# Substitutions in a minibinder against a bacterial multidrug transporter

The target is a bacterial multidrug transporter, with the sequence: MDISKKDWKLFRERLSGWQENYMEGLVKEYANFLNDDKKPASEKFWELEKRIKEDKRHPGVVMELKKSEVIWDIVRLIRLKVTTYDDLSDFSDELQNEVKRILEMSR

The starting minibinder has the sequence: MKFEDIQEVLDYAEELLNKNGYELEYKFVISPSGNPNILKIYLYKGGELKESKAFEFKSEDIAEKYDNLKEYYDEIIEFVEEVVAQ

Folding the sequences together gives this model.
Amino acid sequence: MDISKKDWKLFRERLSGWQENYMEGLVKEYANFLNDDKKPASEKFWELEKRIKEDKRHPGVVMELKKSEVIWDIVRLIRLKVTTYDDLSDFSDELQNEVKRILEMSR
Amino acid sequence: MKFEDIQEVLDYAEELLNKNGYELEYKFVISPSGNPNILKIYLYKGGELKESKAFEFKSEDIAEKYDNLKEYYDEIIEFVEEVVAQ
Repeated sequence: MDISKKDWKLFRERLSGWQENYMEGLVKEYANFLNDDKKPASEKFWELEKRIKEDKRHPGVVMELKKSEVIWDIVRLIRLKVTTYDDLSDFSDELQNEVKRILEMSR
Repeated sequence: MKFEDIQEVLDYAEELLNKNGYELEYKFVISPSGNPNILKIYLYKGGELKESKAFEFKSEDIAEKYDNLKEYYDEIIEFVEEVVAQ
């Protein structure tokens, strides 16, 4: 799927903001489990390291992009709740319709 | 240079590479500020990987139109031109 130059540029510009919002949620989750008084400090330390190591693979933290895959990347970001369909309002109608079509197919 | 964003640089580089028998593949690695964003470039000839290089950018540099981005563009162009000149 080949998208317009305008939509490609917009995606590159918007992704880091979506990721920042997603990571705000992650940091809150980390803070919550670090405050659990029922666990030893050493257990929380190693769980944090494990969580960060796993979360570094999440598209909401780091994402590899190719222009040809942007439609599928956006669908994946929406399914993983990194962004929403409504966040696409500034993208072209063509892009928005294609993302909606794919989301509806997979339910 | 007359490039307005990184995609125009990559389009130019791809044209130059194709004329010299190379195939260009590239990927952007995007993360929020605090980690570098990366452009990974891979150059193939006859289906064989011949050269690769990673360019690190601040997230705002890849997403934004700044005059200082021309230094990154020059580095990419120099790399490609050196490869085709070998």

All structures and outcomes described here are computed predictions, plausible but untested by experiment.

## Step 1: I30G

Binder Ile30, on the first strand, rests against target Leu15 and Leu65, and its backbone hydrogen-bonds to Gln19 and Met63. The predicted outcome of I30G for engagement of the target is a loss. The variant cannot be placed reliably, probably because glycine leaves the two leucines without a hydrophobic partner.

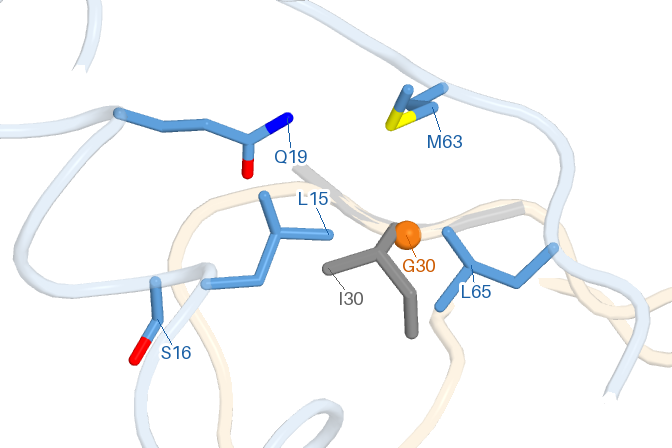
I30G beside target Leu15, Gln19, Met63 and Leu65, with the old side chain gray, the new residue orange and the target's residues blue. Dashes in these pictures mark polar contacts in a single prediction; the text follows the consensus of the predictions, so the two can differ.

## Step 2: F28N

Binder Phe28, on the same strand, lies against target Trp8 and pairs with the backbone of Leu65. As a result of F28N, predicted affinity decreases sharply. No dependable binding mode emerges, suggesting that a small polar amide cannot replace the phenyl ring against tryptophan.

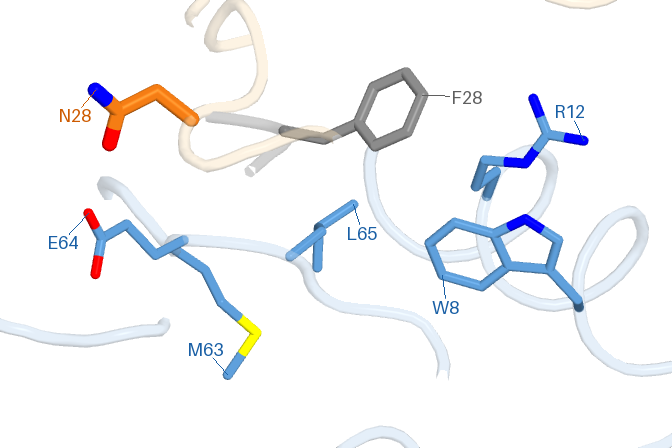
F28N with target Trp8, Arg12 and Leu65.

## Step 3: I6Q

Binder Ile6, in the first helix, only grazes target Arg12. Against the best design so far, still the starting sequence, the I6Q variant roughly ties on predicted affinity and is not kept. Binder Gln6 and Gln7 both hydrogen-bond to Arg12, while binder Asp5 and Phe28 gain packing against target Lys9 and Leu65, respectively. Gln7 loses its packing against target Trp8, which may offset these gains.

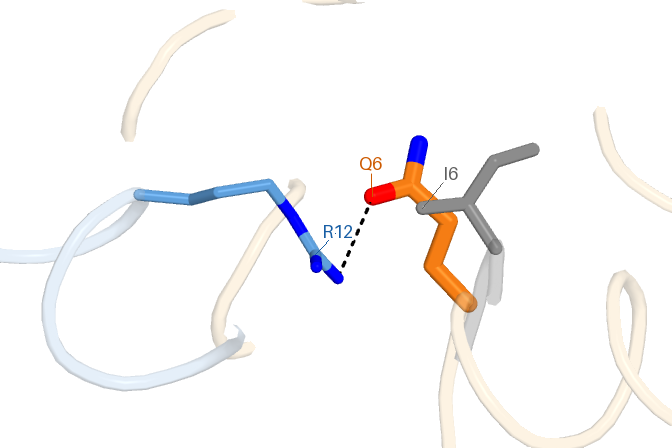
I6Q with target Arg12.

## Step 4: Q7K

Binder Gln7, in the first helix, lies against target Trp8 and hydrogen-bonds to it. The modelled outcome of Q7K for target engagement is a large loss. The complex becomes uncertain, plausibly because lysine brings positive charge toward target Lys5, Lys9 and Arg12.

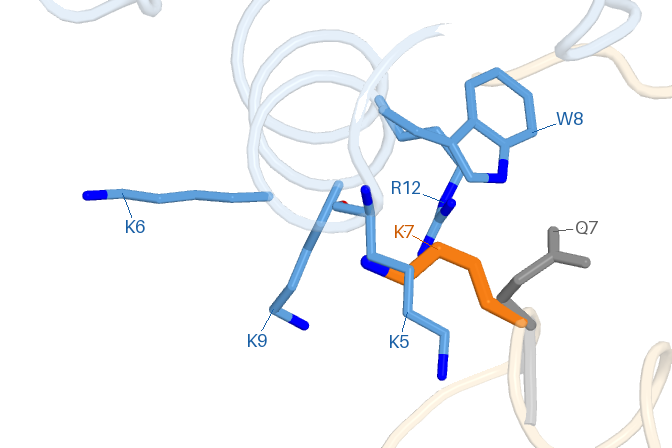
Q7K, laid onto the earlier design's pose, with target Lys5, Trp8, Lys9 and Arg12.

## Step 5: E25N/A63I

Binder Glu25, on the first strand, forms a salt bridge with target Lys66, and binder Ala63, in the second helix, touches target Glu13. With E25N/A63I, predicted affinity holds about level, and the pair is not retained. Asn25 only brushes Lys66 and Ile63 makes no lasting contact, so both original contacts appear dispensable.

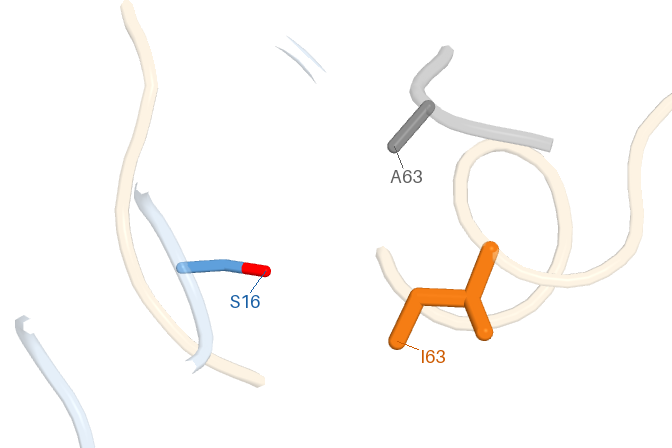
A63I near target Ser16, with the old binder laid onto the new pose.

## Step 6: Q7F/I30W

Binder Gln7 contacts target Trp8, while binder Ile30 sits against target Leu15 and Leu65. Against the best design so far, Q7F/I30W loses on predicted affinity. The variant has no well-defined placement. Tryptophan may be too bulky beside the leucines, and phenylalanine lacks glutamine's hydrogen-bonding group, but the two effects cannot be separated.

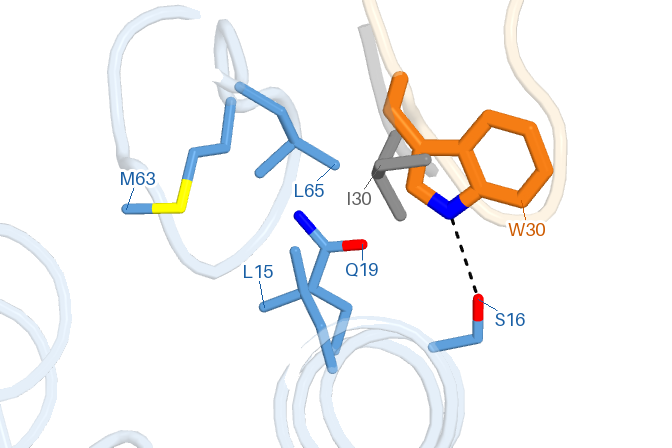
I30W with target Leu15, Gln19 and Leu65.

## Step 7: K27W

Binder Lys27, on the first strand, lies along target Glu64 and Lys66 and forms a salt bridge with the glutamate. The predicted outcome of K27W for binding is essentially no change, and lysine stays. Trp27 still leans on target Glu64, suggesting that this salt bridge is replaceable.

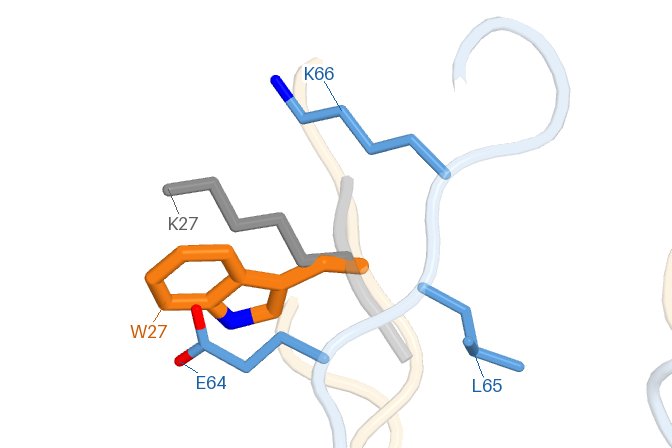
K27W with target Glu64, Leu65 and Lys66.

## Step 8: V29G

Binder Val29, on the first strand, sits against target Glu64. As a result of V29G, computed affinity falls steeply, and no reliable complex is obtained. Glycine removes the side-chain contact and probably also loosens the strand, whose extended shape a β-branched valine favors.

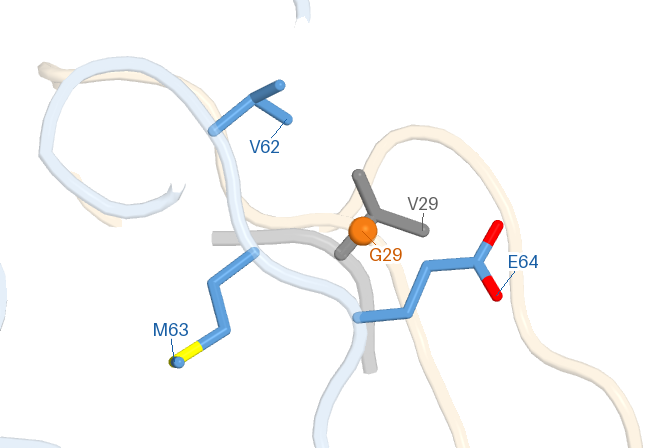
V29G with target Val62, Met63 and Glu64.

## Step 9: F28S

F28S replaces the binder ring that meets target Trp8 with serine. Against the best design so far, the variant loses heavily on predicted affinity. Its position on the target is unresolved, as with asparagine, consistent with a need for a large nonpolar side chain here.

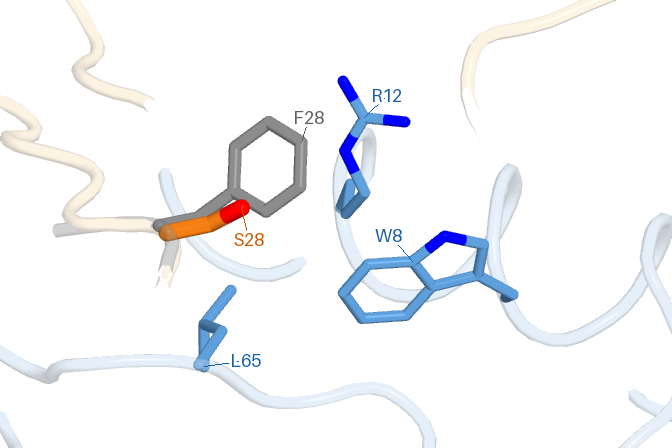
F28S with target Trp8, Arg12 and Leu65.

## Step 10: Q7D

Q7D exchanges the binder glutamine that touches and hydrogen-bonds to target Trp8 for aspartate. The predicted outcome for target engagement is an improvement, and Q7D is carried forward. Asp7 forms a salt bridge with target Arg12, and binder Ile30 gains contact with target Ser16. Negative charge likely suits this basic target helix, in keeping with the opposite result for lysine.

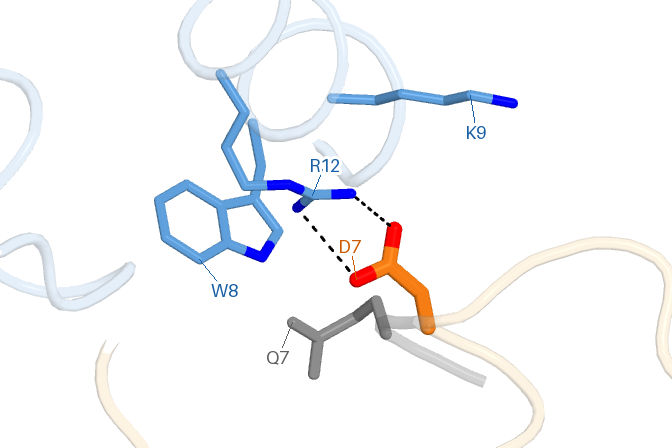
Q7D with target Trp8, Lys9 and Arg12.

## Step 11: F57Y

Binder Phe57, in a loop, makes only glancing contact with target Arg12. As a result of F57Y, predicted affinity increases, and the substitution joins Q7D. Tyr57 hydrogen-bonds to Arg12, so the added hydroxyl probably gives the arginine another polar partner alongside binder Asp7.

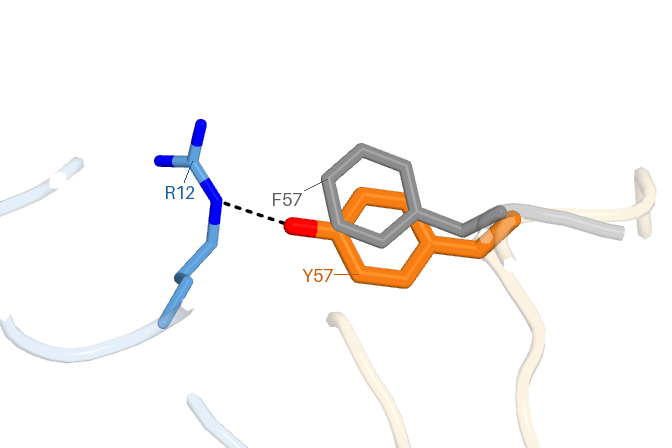
F57Y with target Arg12.

## Step 12: K27S/E64K

Binder Lys27 pairs with target Glu64 and touches Lys66, whereas the binder's own Glu64, in the second helix, has no persistent target contact. The K27S/E64K variant wins on predicted affinity and becomes the best design so far.

Ser27 hydrogen-bonds to target Glu64 and touches both it and Lys66, while binder Lys64 remains without a stable partner. Binder Glu25 loses its salt bridge to target Lys66, and binder Ile30 loses a contact with target Arg12. Serine may relieve repulsion from Lys66, but neither substitution can be credited alone.

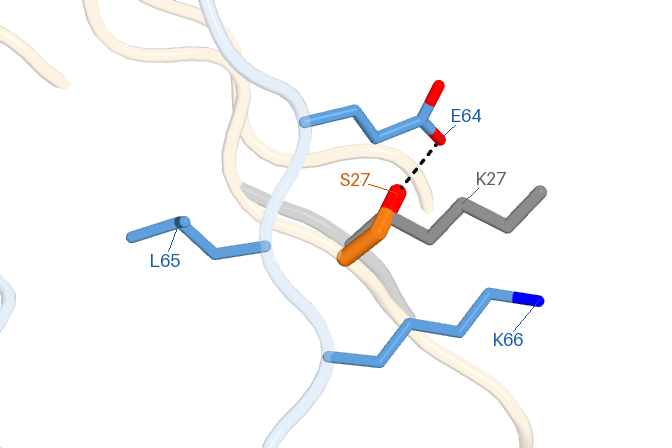
K27S with target Glu64, Leu65 and Lys66.

## Step 13: S27E/Y57F

Binder Ser27 and Tyr57 hydrogen-bond to target Glu64 and Arg12, respectively. The computed outcome of S27E/Y57F for target engagement is a large loss. Glu27 still touches target Lys66 but sits near the like charge of target Glu64, and Phe57 makes no lasting contact. Repulsion and the missing hydrogen bonds may both contribute.

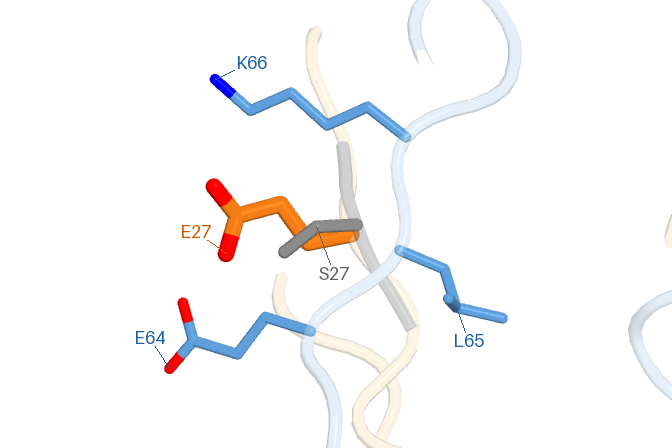
S27E with target Glu64, Leu65 and Lys66.

## Step 14: Y57F

Y57F alone changes the binder loop residue that hydrogen-bonds to target Arg12. As a result, predicted affinity decreases. Phe57 does not hold contact with the target, which supports a role for the hydroxyl. The loss is smaller than with S27E/Y57F, implying that Glu27 carries its own cost.

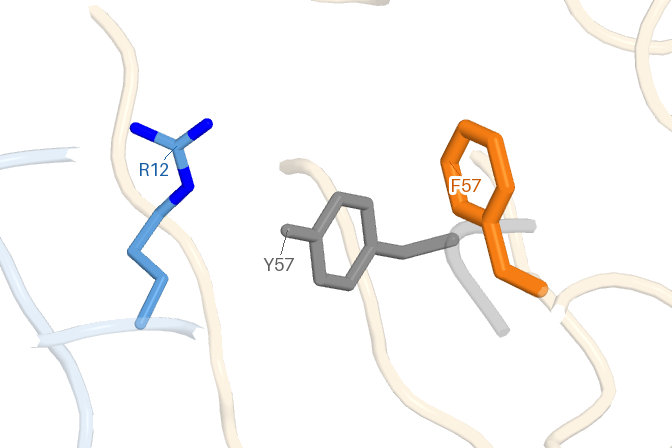
Y57F with target Arg12.

## Step 15: Y57W

Y57W puts tryptophan in place of the binder tyrosine bonded to target Arg12. Against the best design so far, this variant loses on modelled affinity. Trp57 finds no consistent partner, suggesting that a larger ring cannot stand in for a well-placed hydrogen-bond acceptor.

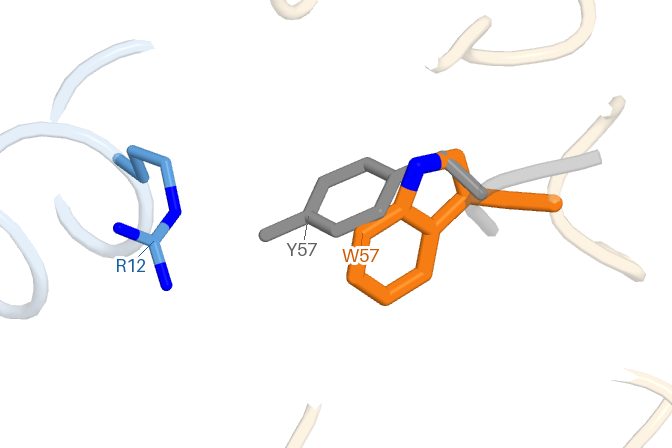
Y57W with target Arg12.

## Step 16: I30G

In the best design so far, binder Ile30 contacts target Leu15, Ser16 and Leu65. The predicted outcome of I30G for binding in this background is a large loss. Gly30 keeps the backbone hydrogen bonds to target Gln19 and Met63, but the packing disappears. Binder Lys40 also loses its salt bridge to target Glu64, and binder Tyr57 its bond to target Arg12, so isoleucine seems to seat the wider interface.

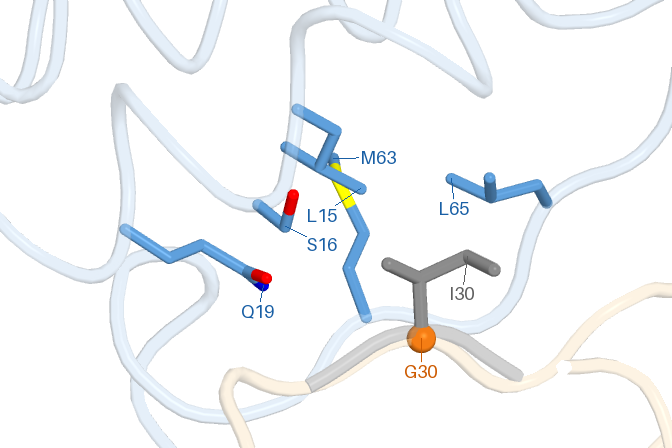
I30G with target Leu15, Ser16, Gln19, Met63 and Leu65.

## Step 17: F28M

Binder Phe28 now lies against target Trp8 and Arg12. As a result of F28M, expected affinity decreases. Met28 keeps the Arg12 contact and the backbone bond to target Leu65 but leaves Trp8, which binder Tyr26 instead touches and hydrogen-bonds to. A flexible hydrophobic chain apparently replaces the ring only in part.

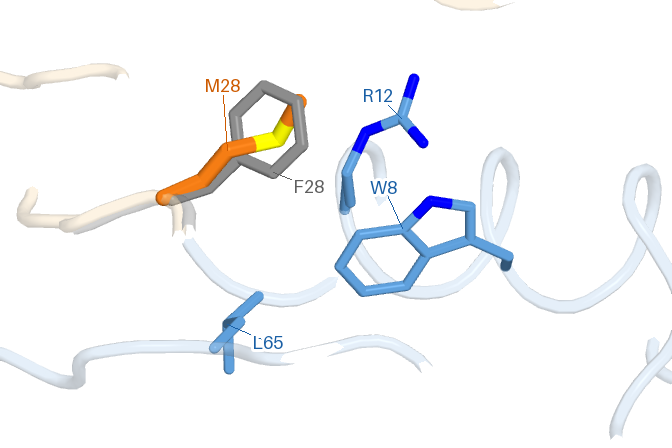
F28M with target Trp8, Arg12 and Leu65.

## Step 18: S27R/Y57D

Binder Ser27 contacts target Glu64 and Lys66, and binder Tyr57 bonds to target Arg12. Against the best design so far, S27R/Y57D loses on predicted affinity. Arg27 forms salt bridges with target Glu64 and Glu69 but approaches the positive Lys66, whose bridge to binder Glu25 returns. Asp57 makes no sustained contact. Losing the tyrosine's bond, perhaps together with repulsion at Arg27, may outweigh the added ion pairs.

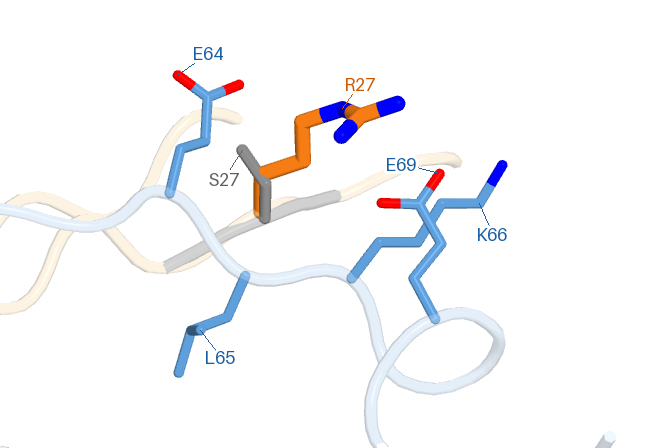
S27R with target Glu64, Leu65, Lys66 and Glu69.

## Q7D/K27S/F57Y/E64K

The best design overall carries these four substitutions and is predicted to bind far better than the start, with a confidently modelled interface.

Its sequence is: MKFEDIDEVLDYAEELLNKNGYELEYSFVISPSGNPNILKIYLYKGGELKESKAFEYKSEDIAKKYDNLKEYYDEIIEFVEEVVAQ

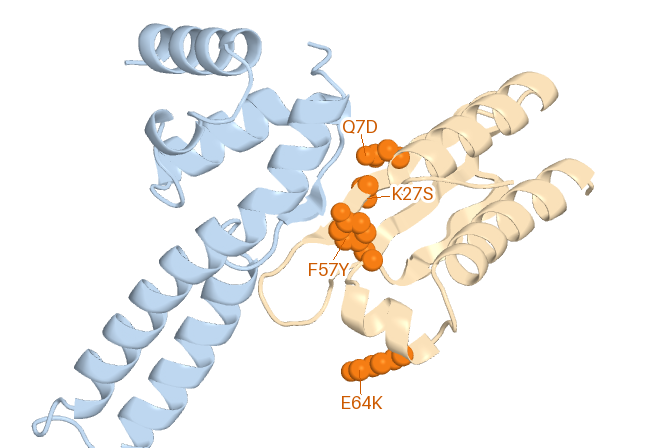
The whole final complex, with the target pale blue, the binder pale orange and the side chains that differ from the start as orange spheres.

The predictions favor a binder strand that pairs with the backbone of target Met63 and Leu65. On that strand they favor an aromatic Phe28 against target Trp8 and Arg12, a β-branched Val29 against target Glu64, and an aliphatic Ile30 against target Leu15 and Leu65. Around this core, target Arg12 is best served by an acidic residue at binder position 7 and a tyrosine hydroxyl at position 57. Binder position 27 is more permissive, with a small neutral serine in the best design, although its benefit is seen only together with E64K.

The predictions disfavor glycine at binder positions 29 and 30, small polar residues or methionine at 28, positive charge at 7 and replacement of Tyr57. Negative charge at binder position 27, next to target Glu64, is probably also best avoided.